Student: The target is the ferredoxin-type protein NapF from Vibrio: MVDVQRRQFFSHFLQQAKKANSTPRTVPRPPTAVSEDEFIERCDGCGLCAEHCPNHIITIANDLAQLDLELSSCSHCSQCKIVCSTGALNSPVSDCLLRPTVTSTCNPHMAMYCAECRDSCPTLAITIEPNQPPSIDAVRCNGCNLCRTQCPTSAIEMSIVQKL

The starting minibinder is: NRRLRRLYRRLKREVPKKLIALVKRPPPGMSEEEQRRRGERFRRAYKRAMRQLRALRRRIAAAQ

In silico complex, binder last:
């Protein structure tokens, strides 16, 4: 019985130690990017992903591809993955590793009249209960940024998550 | 174009102020019809604002 509790504690501790030894992502990467350590090693800044992004959301900074989502969203079309020859975009999961937070600029009175974020969400990750601000399912969300661009009151902020 | 992006950011700050003013706390006893009309005014205002923002995003994209 004591060994079971000790094994669960050590397993959790080892998992946290592995996370502490990896490079954290500080800028958003194209949605099929491998881990940050691998991405930095593989990306050569060639710019093909930026040239082929239909939404023009990829830029090259410090010889590495990153997302600029100020004006637009990711449609998860895989064009960046298709043209990348370095393996930097070879993740089997298409996720920008961004998650929205709804700020107090979206108050309960607005939820009575507005559902633009829910109605536009391509993964159905957003629910709105009566008289409540929107709620986001972080598991369903793929970090596309569409809810932020569709919010008429600018109430949505995107934050980098290191993994789900 | 930096000037167009500045205008876009200004509008993103200013539009919320106008929309929030339209949906301030309703007076007590507001009828369902009054709530509906208030909602329609709000929706018209935000659709107008979103058209303006979309047009500006298109201009920024065209200017590279």
């Amino acid at each position: 019985m004591v060994d079971v509790q000790r094994r669960q504690f050590f397993s959790h501790f080892l998992q946290q130690a592995k996370k502490a030894n990896s490079t954290p992502r500080t800028v958003p990467r194209p949605p099929t990017a491998v881990s940050e350590d691998e991405f930095i090693e593989r990306c050569d800044g060639c710019g093909l992903c930026a040239e082929h992004c239909p939404n023009h959301i990829i830029t090259i900074a410090n010889d590495l591809a990153q997302l600029d989502l100020e004006l637009s969203s990711c449609s998860h079309c895989s064009q960046c993955k298709i043209v990348c020859s370095t393996g930097a975009l070879n993740s089997p999961v298409s996720d920008c590793l961004l998650r929205p937070t709804v700020t107090s600029t979206c108050n309960p009175h607005m939820a009575m009249y507005c559902a633009e974020c829910r109605d536009s969400c391509p993964t159905l990750a957003i629910t709105i209960e009566p008289n409540q601000p929107p709620s986001i399912d972080a598991v369903r969300c793929n970090g596309c940024n569409l809810c932020r661009t569709q919010c008429p009151t600018s109430a949505i902020e995107m934050s980098i998550v290191q993994k789900l | 174009n930096r000037r167009l992006r500045r205008l876009y950011r200004r509008l993103k700050r200013e539009v919320p102020k106008k929309l929030i003013a339209l949906v301030k706390r309703p007076p007590p006893g507001m009828s369902e019809e009054e709530q509906r009309r208030r909602g329609e005014r709000f929706r018209r205002a935000y659709k107008r604002a979103m058209r303006q923002l979309r047009a500006l995003r298109r201009r920024i994209a065209a200017a590279q």

Tutor: Every structure and outcome we discuss is a computed prediction, with nothing measured in the lab.

Student: The binder's loop residue Arg25 only grazes the target's His109. How's binding affected by R25S?

Tutor: It isn't, really, in the prediction, so the parent stays. Ser25 grazes His109 too, and although a few contacts slip elsewhere, the long arginine seems to add little here.

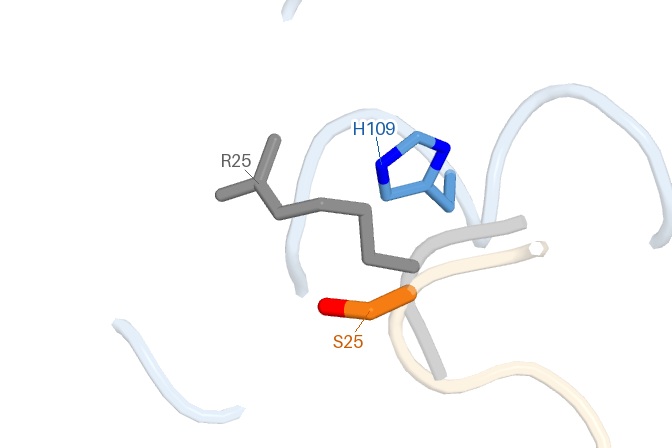
R25S is shown near the target's His109, with the old side chain gray, the new one orange and target residues blue. Here and below, any dashes link polar atoms that lie close in one sampled model; the text follows the consensus of the predictions, so the two can differ.

Student: Met50, in the binder's second helix, rests against the target's Gln150 and Pro152. What does M50Y do to binding?

Tutor: It weakens predicted binding. Tyr50 keeps both partners and adds the target's Cys151, hydrogen-bonding to its backbone. Despite those gains, a rigid ring may fit this spot less comfortably than flexible methionine.

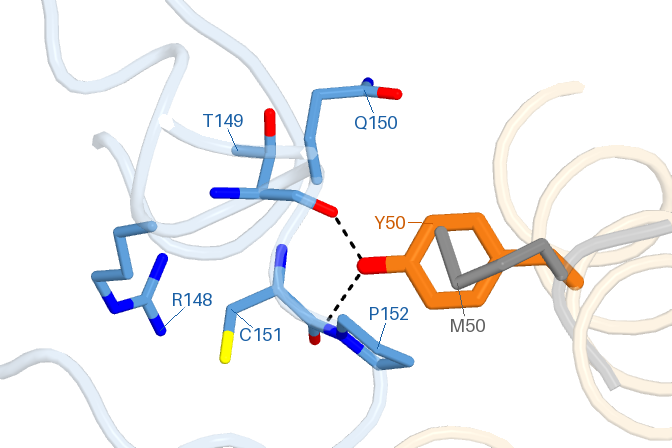
M50Y is shown with the target's Gln150, Cys151 and Pro152.

Student: Arg43, on the same helix, brushes the target's Met112 and Tyr113. Is binding impaired by R43E?

Tutor: Yes, it's predicted to be impaired. Glu43 finds no lasting partner, though the binder's Pro26 now meets the target's His109. Perhaps a negative charge is unwelcome in the region of the target's Glu116, but no direct contact shows that.

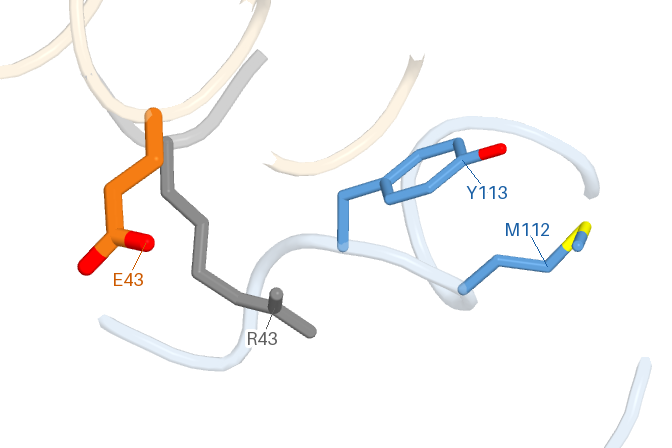
R43E is shown with the target's Met112 and Tyr113.

Student: The binder's Tyr46 lies against the target's Glu116 and Pro152, hydrogen-bonding to the glutamate, while Met50 covers Gln150 and Pro152. How does Y46I/M50E look for binding?

Tutor: Very poor; predicted binding deteriorates sharply. The mutant has no reliable placement, so its contacts can't be read. Burying a charge against proline could be costly, but the two edits aren't separated.

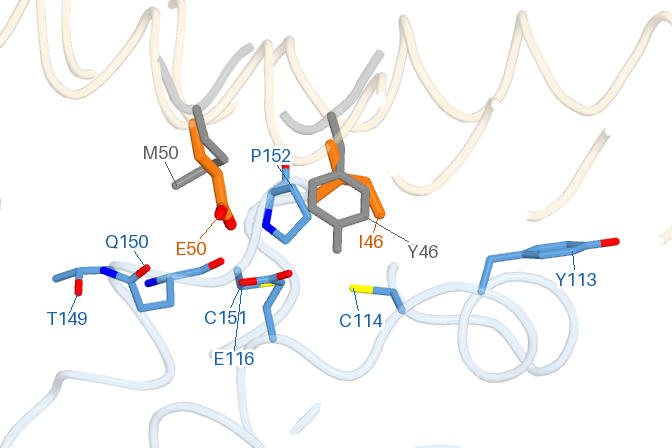
Y46I/M50E is overlaid on the parent's pose beside the target's Glu116, Gln150 and Pro152.

Student: Ile20, in the binder's first helix, leans on the target's Met110. How would you describe the impact of I20V on binding?

Tutor: Positive, by the prediction, and this mutant becomes the parent. Val20, one carbon smaller, gives up Met110 and just reaches the target's Thr105. The contacts don't explain the gain, though a smaller side chain might let its neighbours settle better.

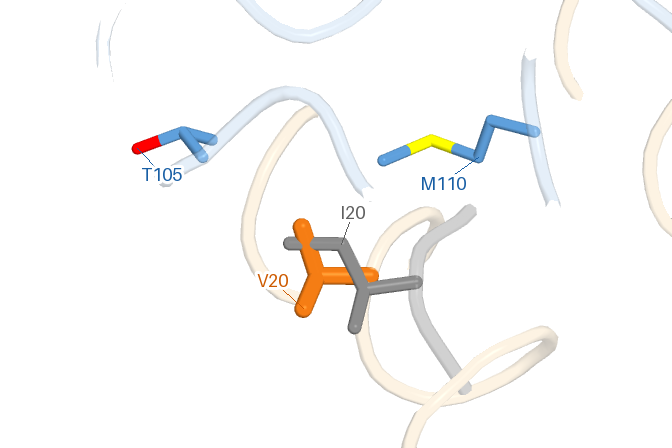
I20V is shown with the target's Thr105 and Met110.

Student: In this parent, Arg43 skims the target's Tyr113, and Tyr46 touches the target's Cys114, Glu116 and Pro152. How's binding affected by R43F/Y46D?

Tutor: Very negatively in the model, with no trustworthy bound arrangement. Asp46 would put a negative charge near Glu116, so repulsion is plausible, although Phe43 may share the blame.

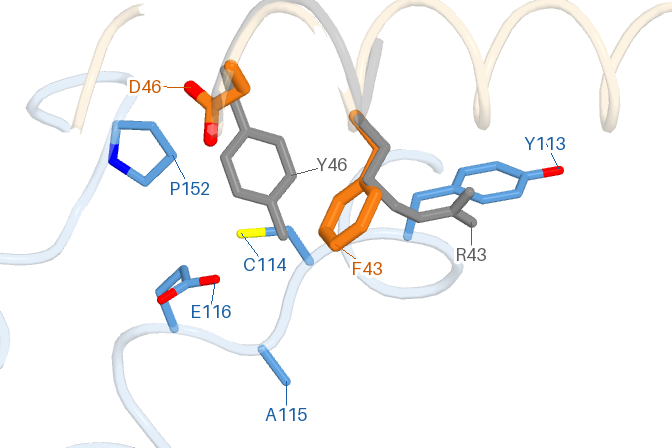
R43F/Y46D is overlaid on the parent's pose beside the target's Tyr113, Glu116 and Pro152.

Student: The binder's Lys12, in the first helix, hydrogen-bonds with the target's Ser154, and Met50 still sits on Gln150 and Pro152. What does K12R/M50R do to binding?

Tutor: It greatly weakens predicted binding. Arg12 keeps the Ser154 bonds but lies near the target's Arg148, another positive charge. Arg50 trades its packing for a salt bridge to Glu116, and the binder's Arg54 hydrogen-bonds to Gln150. Repulsion, lost packing or both may outweigh the new bonds.

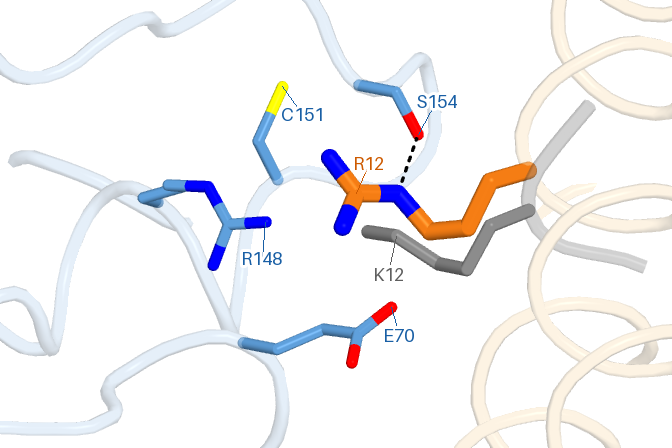
K12R is shown with the target's Arg148 and Ser154.

Student: Gln35, in the binder's second helix, has a backbone hydrogen bond with the target's Tyr113. Is binding impaired by Q35K?

Tutor: Yes, the model has it impaired. Lys35 hardly reaches Tyr113, and the binder's Tyr46 comes off the target's Cys114. Losing the hydrogen bond may loosen this part of the interface.

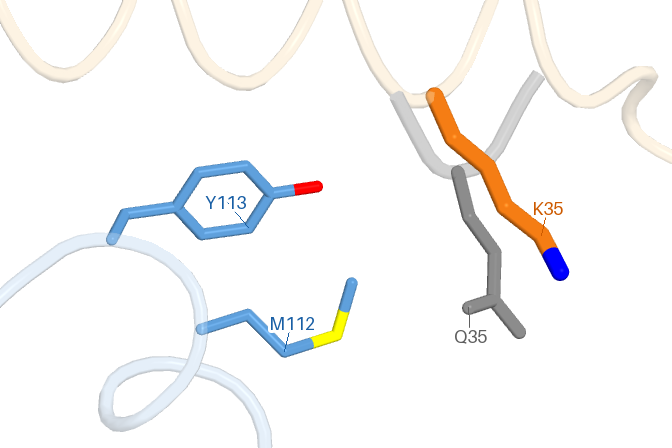
Q35K is shown with the target's Met112 and Tyr113.

Student: Pro26, in the binder's loop, rests on the target's His109, and Met50 on Gln150 and Pro152. How does P26I/M50R look for binding?

Tutor: Very poor; computed binding falls a long way. Ile26 holds on to His109, while Arg50 again leaves its partners for a salt bridge with Glu116. That recurring trade makes Arg50 the suspect, though it isn't tested alone.

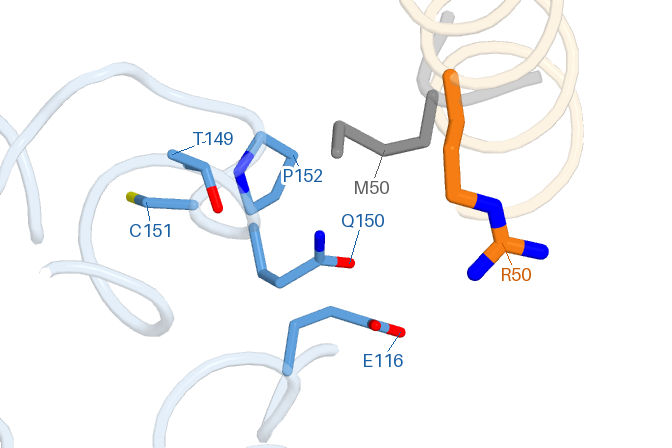
M50R is shown with the target's Glu116, Gln150 and Pro152.

Student: The binder's loop residue Val23 touches the target's Met110, and Tyr46 spans Cys114, Glu116 and Pro152. How would you describe the impact of V23P/Y46R?

Tutor: Strongly negative, most likely, as the prediction can't place this mutant with any certainty. Proline could distort the loop, or arginine could be a poor neighbour for Pro152.

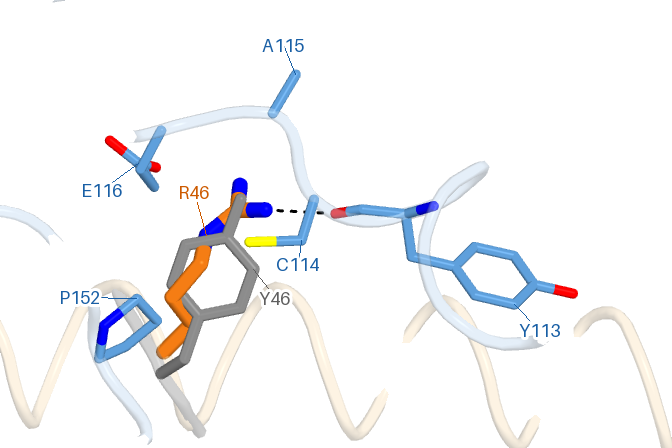
Y46R is shown with the target's Cys114, Glu116 and Pro152.

Student: Pro16, in the binder's first helix, meets the target's Thr153, while Arg57, in the second, lies along the target's Leu71. How's binding affected by P16Y/R57W?

Tutor: It's expected to suffer badly, and no dependable complex emerges. Either bulky ring might be hard to accommodate, but there are no contacts to confirm it.

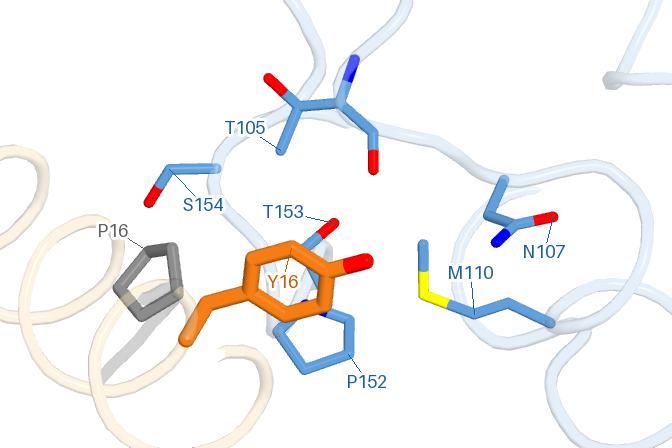
P16Y is overlaid on the parent's pose beside the target's Thr105 and Thr153.

Student: The binder's Lys12 bonds with the target's Ser154, while its neighbour Arg13 has no regular partner. What does K12P/R13E do to binding?

Tutor: It severely weakens predicted binding, leaving the binder's position uncertain. Proline lacks the backbone hydrogen that a helix relies on, so Pro12 may disrupt the first helix. The charge reversal next door could also matter.

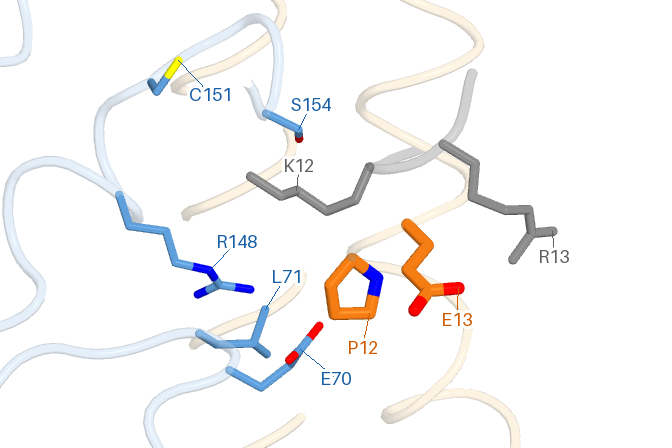
K12P/R13E is shown with the target's Glu70, Arg148 and Ser154.

Student: The binder's Pro16 and Pro26 touch the target's Thr153 and His109, respectively. Is binding impaired by P16K/P26I?

Tutor: No, it's predicted to be preserved, and the parent stays. Both replacements keep those partners. The binder's Arg5 gains a salt bridge to the target's Asp68, and Val20 reaches Thr153. However, Lys12 loses Ser154 and nears Arg148, and Tyr46 leaves Cys114, so gains and losses may cancel.

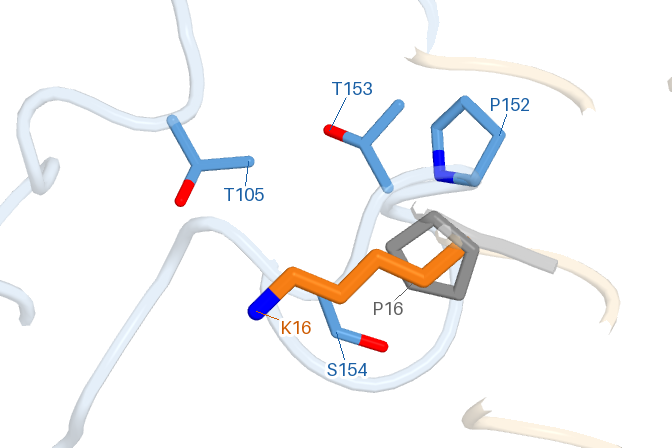
P16K is shown with the target's Thr105 and Thr153.

Student: Phe42, in the binder's second helix, nestles against the target's Met110 and Tyr113. How does F42W look for binding?

Tutor: Very poor; modelled binding deteriorates steeply. Trp42 keeps both and adds the target's Cys114 and Pro152, while the binder's Val23 gains His109 and Tyr46 loses Cys114. In this parent, the larger ring may be competing for space.

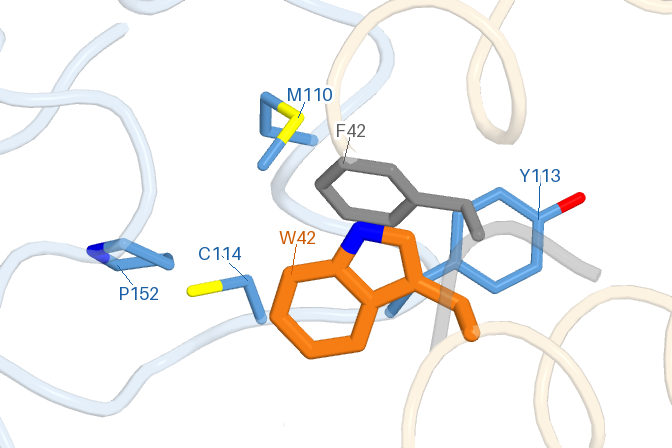
F42W is shown with the target's Met110, Tyr113, Cys114 and Pro152.

Student: With the binder's Pro26 resting on the target's His109, how would you describe the impact of P26V?

Tutor: Negative, going by the prediction. Val26 still touches His109, so the contacts offer no explanation. Proline's restricted backbone may help shape the loop.

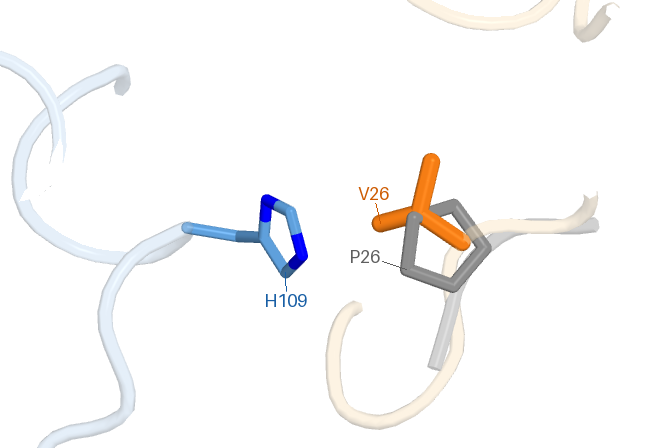
P26V is shown with the target's His109.

Student: The binder's Tyr46 still contacts the target's Cys114, Glu116 and Pro152, with a hydrogen bond to Glu116. How's binding affected by Y46A?

Tutor: Positively, in the model, so this is the new parent. Ala46 touches only Pro152, and the binder's Phe42 takes up Cys114. The hydrogen bond appears dispensable. Alanine favors a helix and may let it sit closer, without the branching or charge of the earlier replacements.

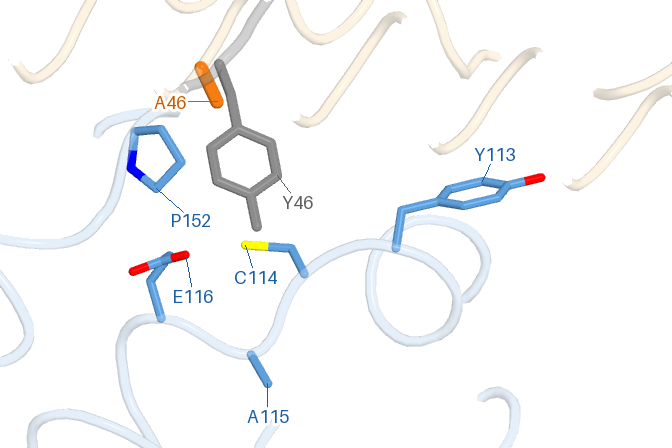
Y46A is shown with the target's Cys114, Glu116 and Pro152.

Student: Now the binder's Phe42 touches the target's Met110, Tyr113, Cys114 and Thr153, and Pro16 also meets Thr153. What does P16K/F42W do to binding?

Tutor: It strengthens predicted binding, and both edits join the parent. Trp42 adds the target's Pro152, and Lys16 adds Thr105. Elsewhere on the binder, Arg5 gains Asp68 and Leu71, Val20 replaces Leu19 against Thr153, and Lys12 loses Ser154. Tryptophan fares badly beside Tyr46, so Ala46, one helical turn away, plausibly makes room for it. Lys16 arrives with it, though, so neither earns sole credit.

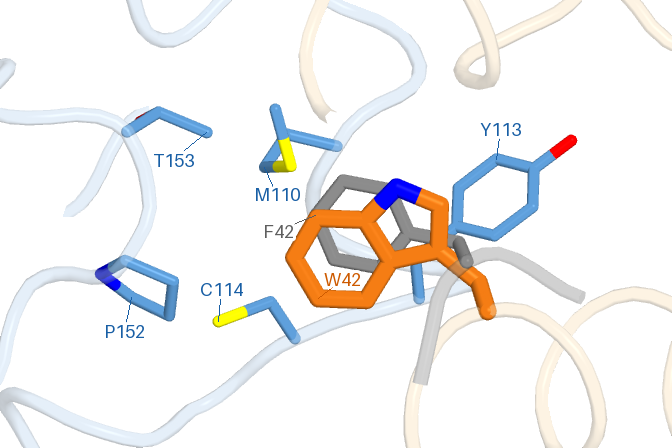
F42W is shown with the target's Met110, Tyr113, Cys114, Pro152 and Thr153.

Student: Val15, in the binder's first helix, just brushes the target's Pro152, and Met50 lies on Gln150 and Pro152. Is binding impaired by V15A/M50R?

Tutor: Yes, computed binding is impaired. Ala15 still brushes Pro152, while Arg50 once more turns to Glu116. The binder's Leu19 regains Thr153, but its loop loses contacts with the target's His109, Met112 and Tyr113. Losing methionine's packing is again a likely cause, though Ala15 can't be cleared.

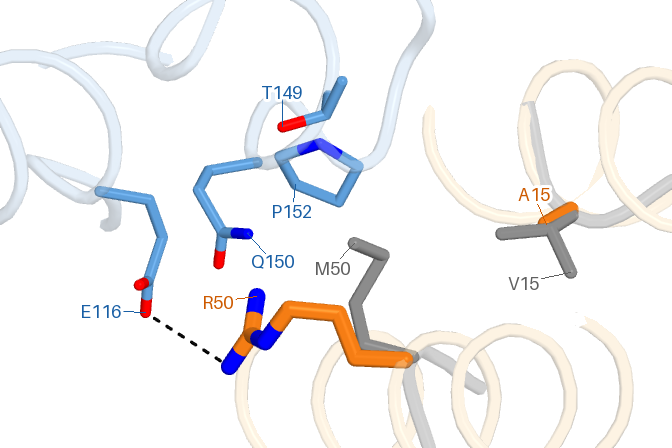
V15A/M50R is shown with the target's Glu116, Gln150 and Pro152.

Student: Tyr8, in the binder's first helix, presses on the target's Leu71, and Arg25 now lies against His109. How does Y8L/R25Q look for binding?

Tutor: Very poor; predicted binding drops heavily, with no credible bound position. Since position 25 tolerates serine in the starting design, I'd suspect the loss of Tyr8's broad ring, although the loop's contacts have since changed.

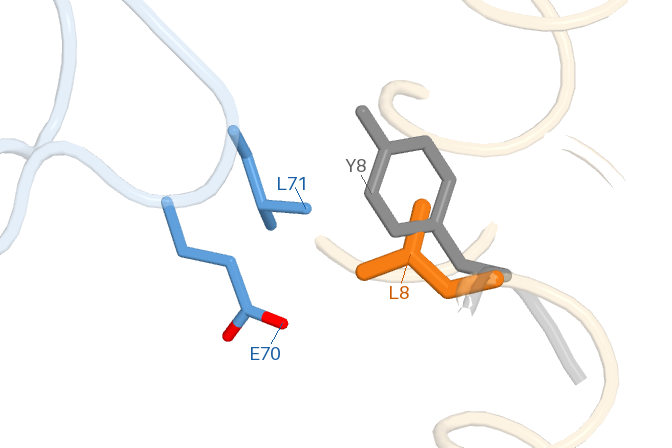
Y8L is overlaid on the parent's pose beside the target's Glu70 and Leu71.

Student: Which design comes out best overall?

Tutor: The one carrying P16K/I20V/F42W/Y46A. It has a confidently modelled interface and is predicted to bind far better than the start: NRRLRRLYRRLKREVKKKLVALVKRPPPGMSEEEQRRRGERWRRAAKRAMRQLRALRRRIAAAQ

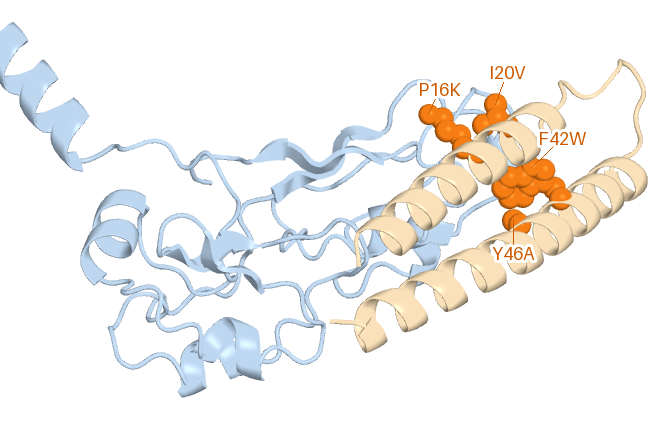
The final complex shows the target in pale blue and the binder in pale orange, with side chains that differ from the start as orange spheres.

Student: So what does this target want from a binder?

Tutor: The predictions favor well-fitted nonpolar packing over the target's Met110, Tyr113, Cys114 and Pro152. On the binder, that means a large aromatic at 42 paired with a small residue at 46, and flexible methionine at 50 against Gln150 and Pro152. Valine is preferred to isoleucine at 20, joining Lys16 against the target's Thr153, and proline suits position 26 beside His109.

At a second patch, the binder's Tyr8, Arg57 and Ile60 surround the target's Leu71, while Arg5 and Arg9 offer positive charge to the acidic Asp68 and Glu70 region. Those roles come from the modelled structure, as no single edit tests them.

The predictions argue against tryptophan at 42 alongside tyrosine at 46, tyrosine at 50, glutamate at 43 and lysine at 35. Paired edits also warn, less directly, against charges at 46 or 50 and proline at 12. Here, side chains that fit together appear to be worth more than an extra hydrogen bond or salt bridge.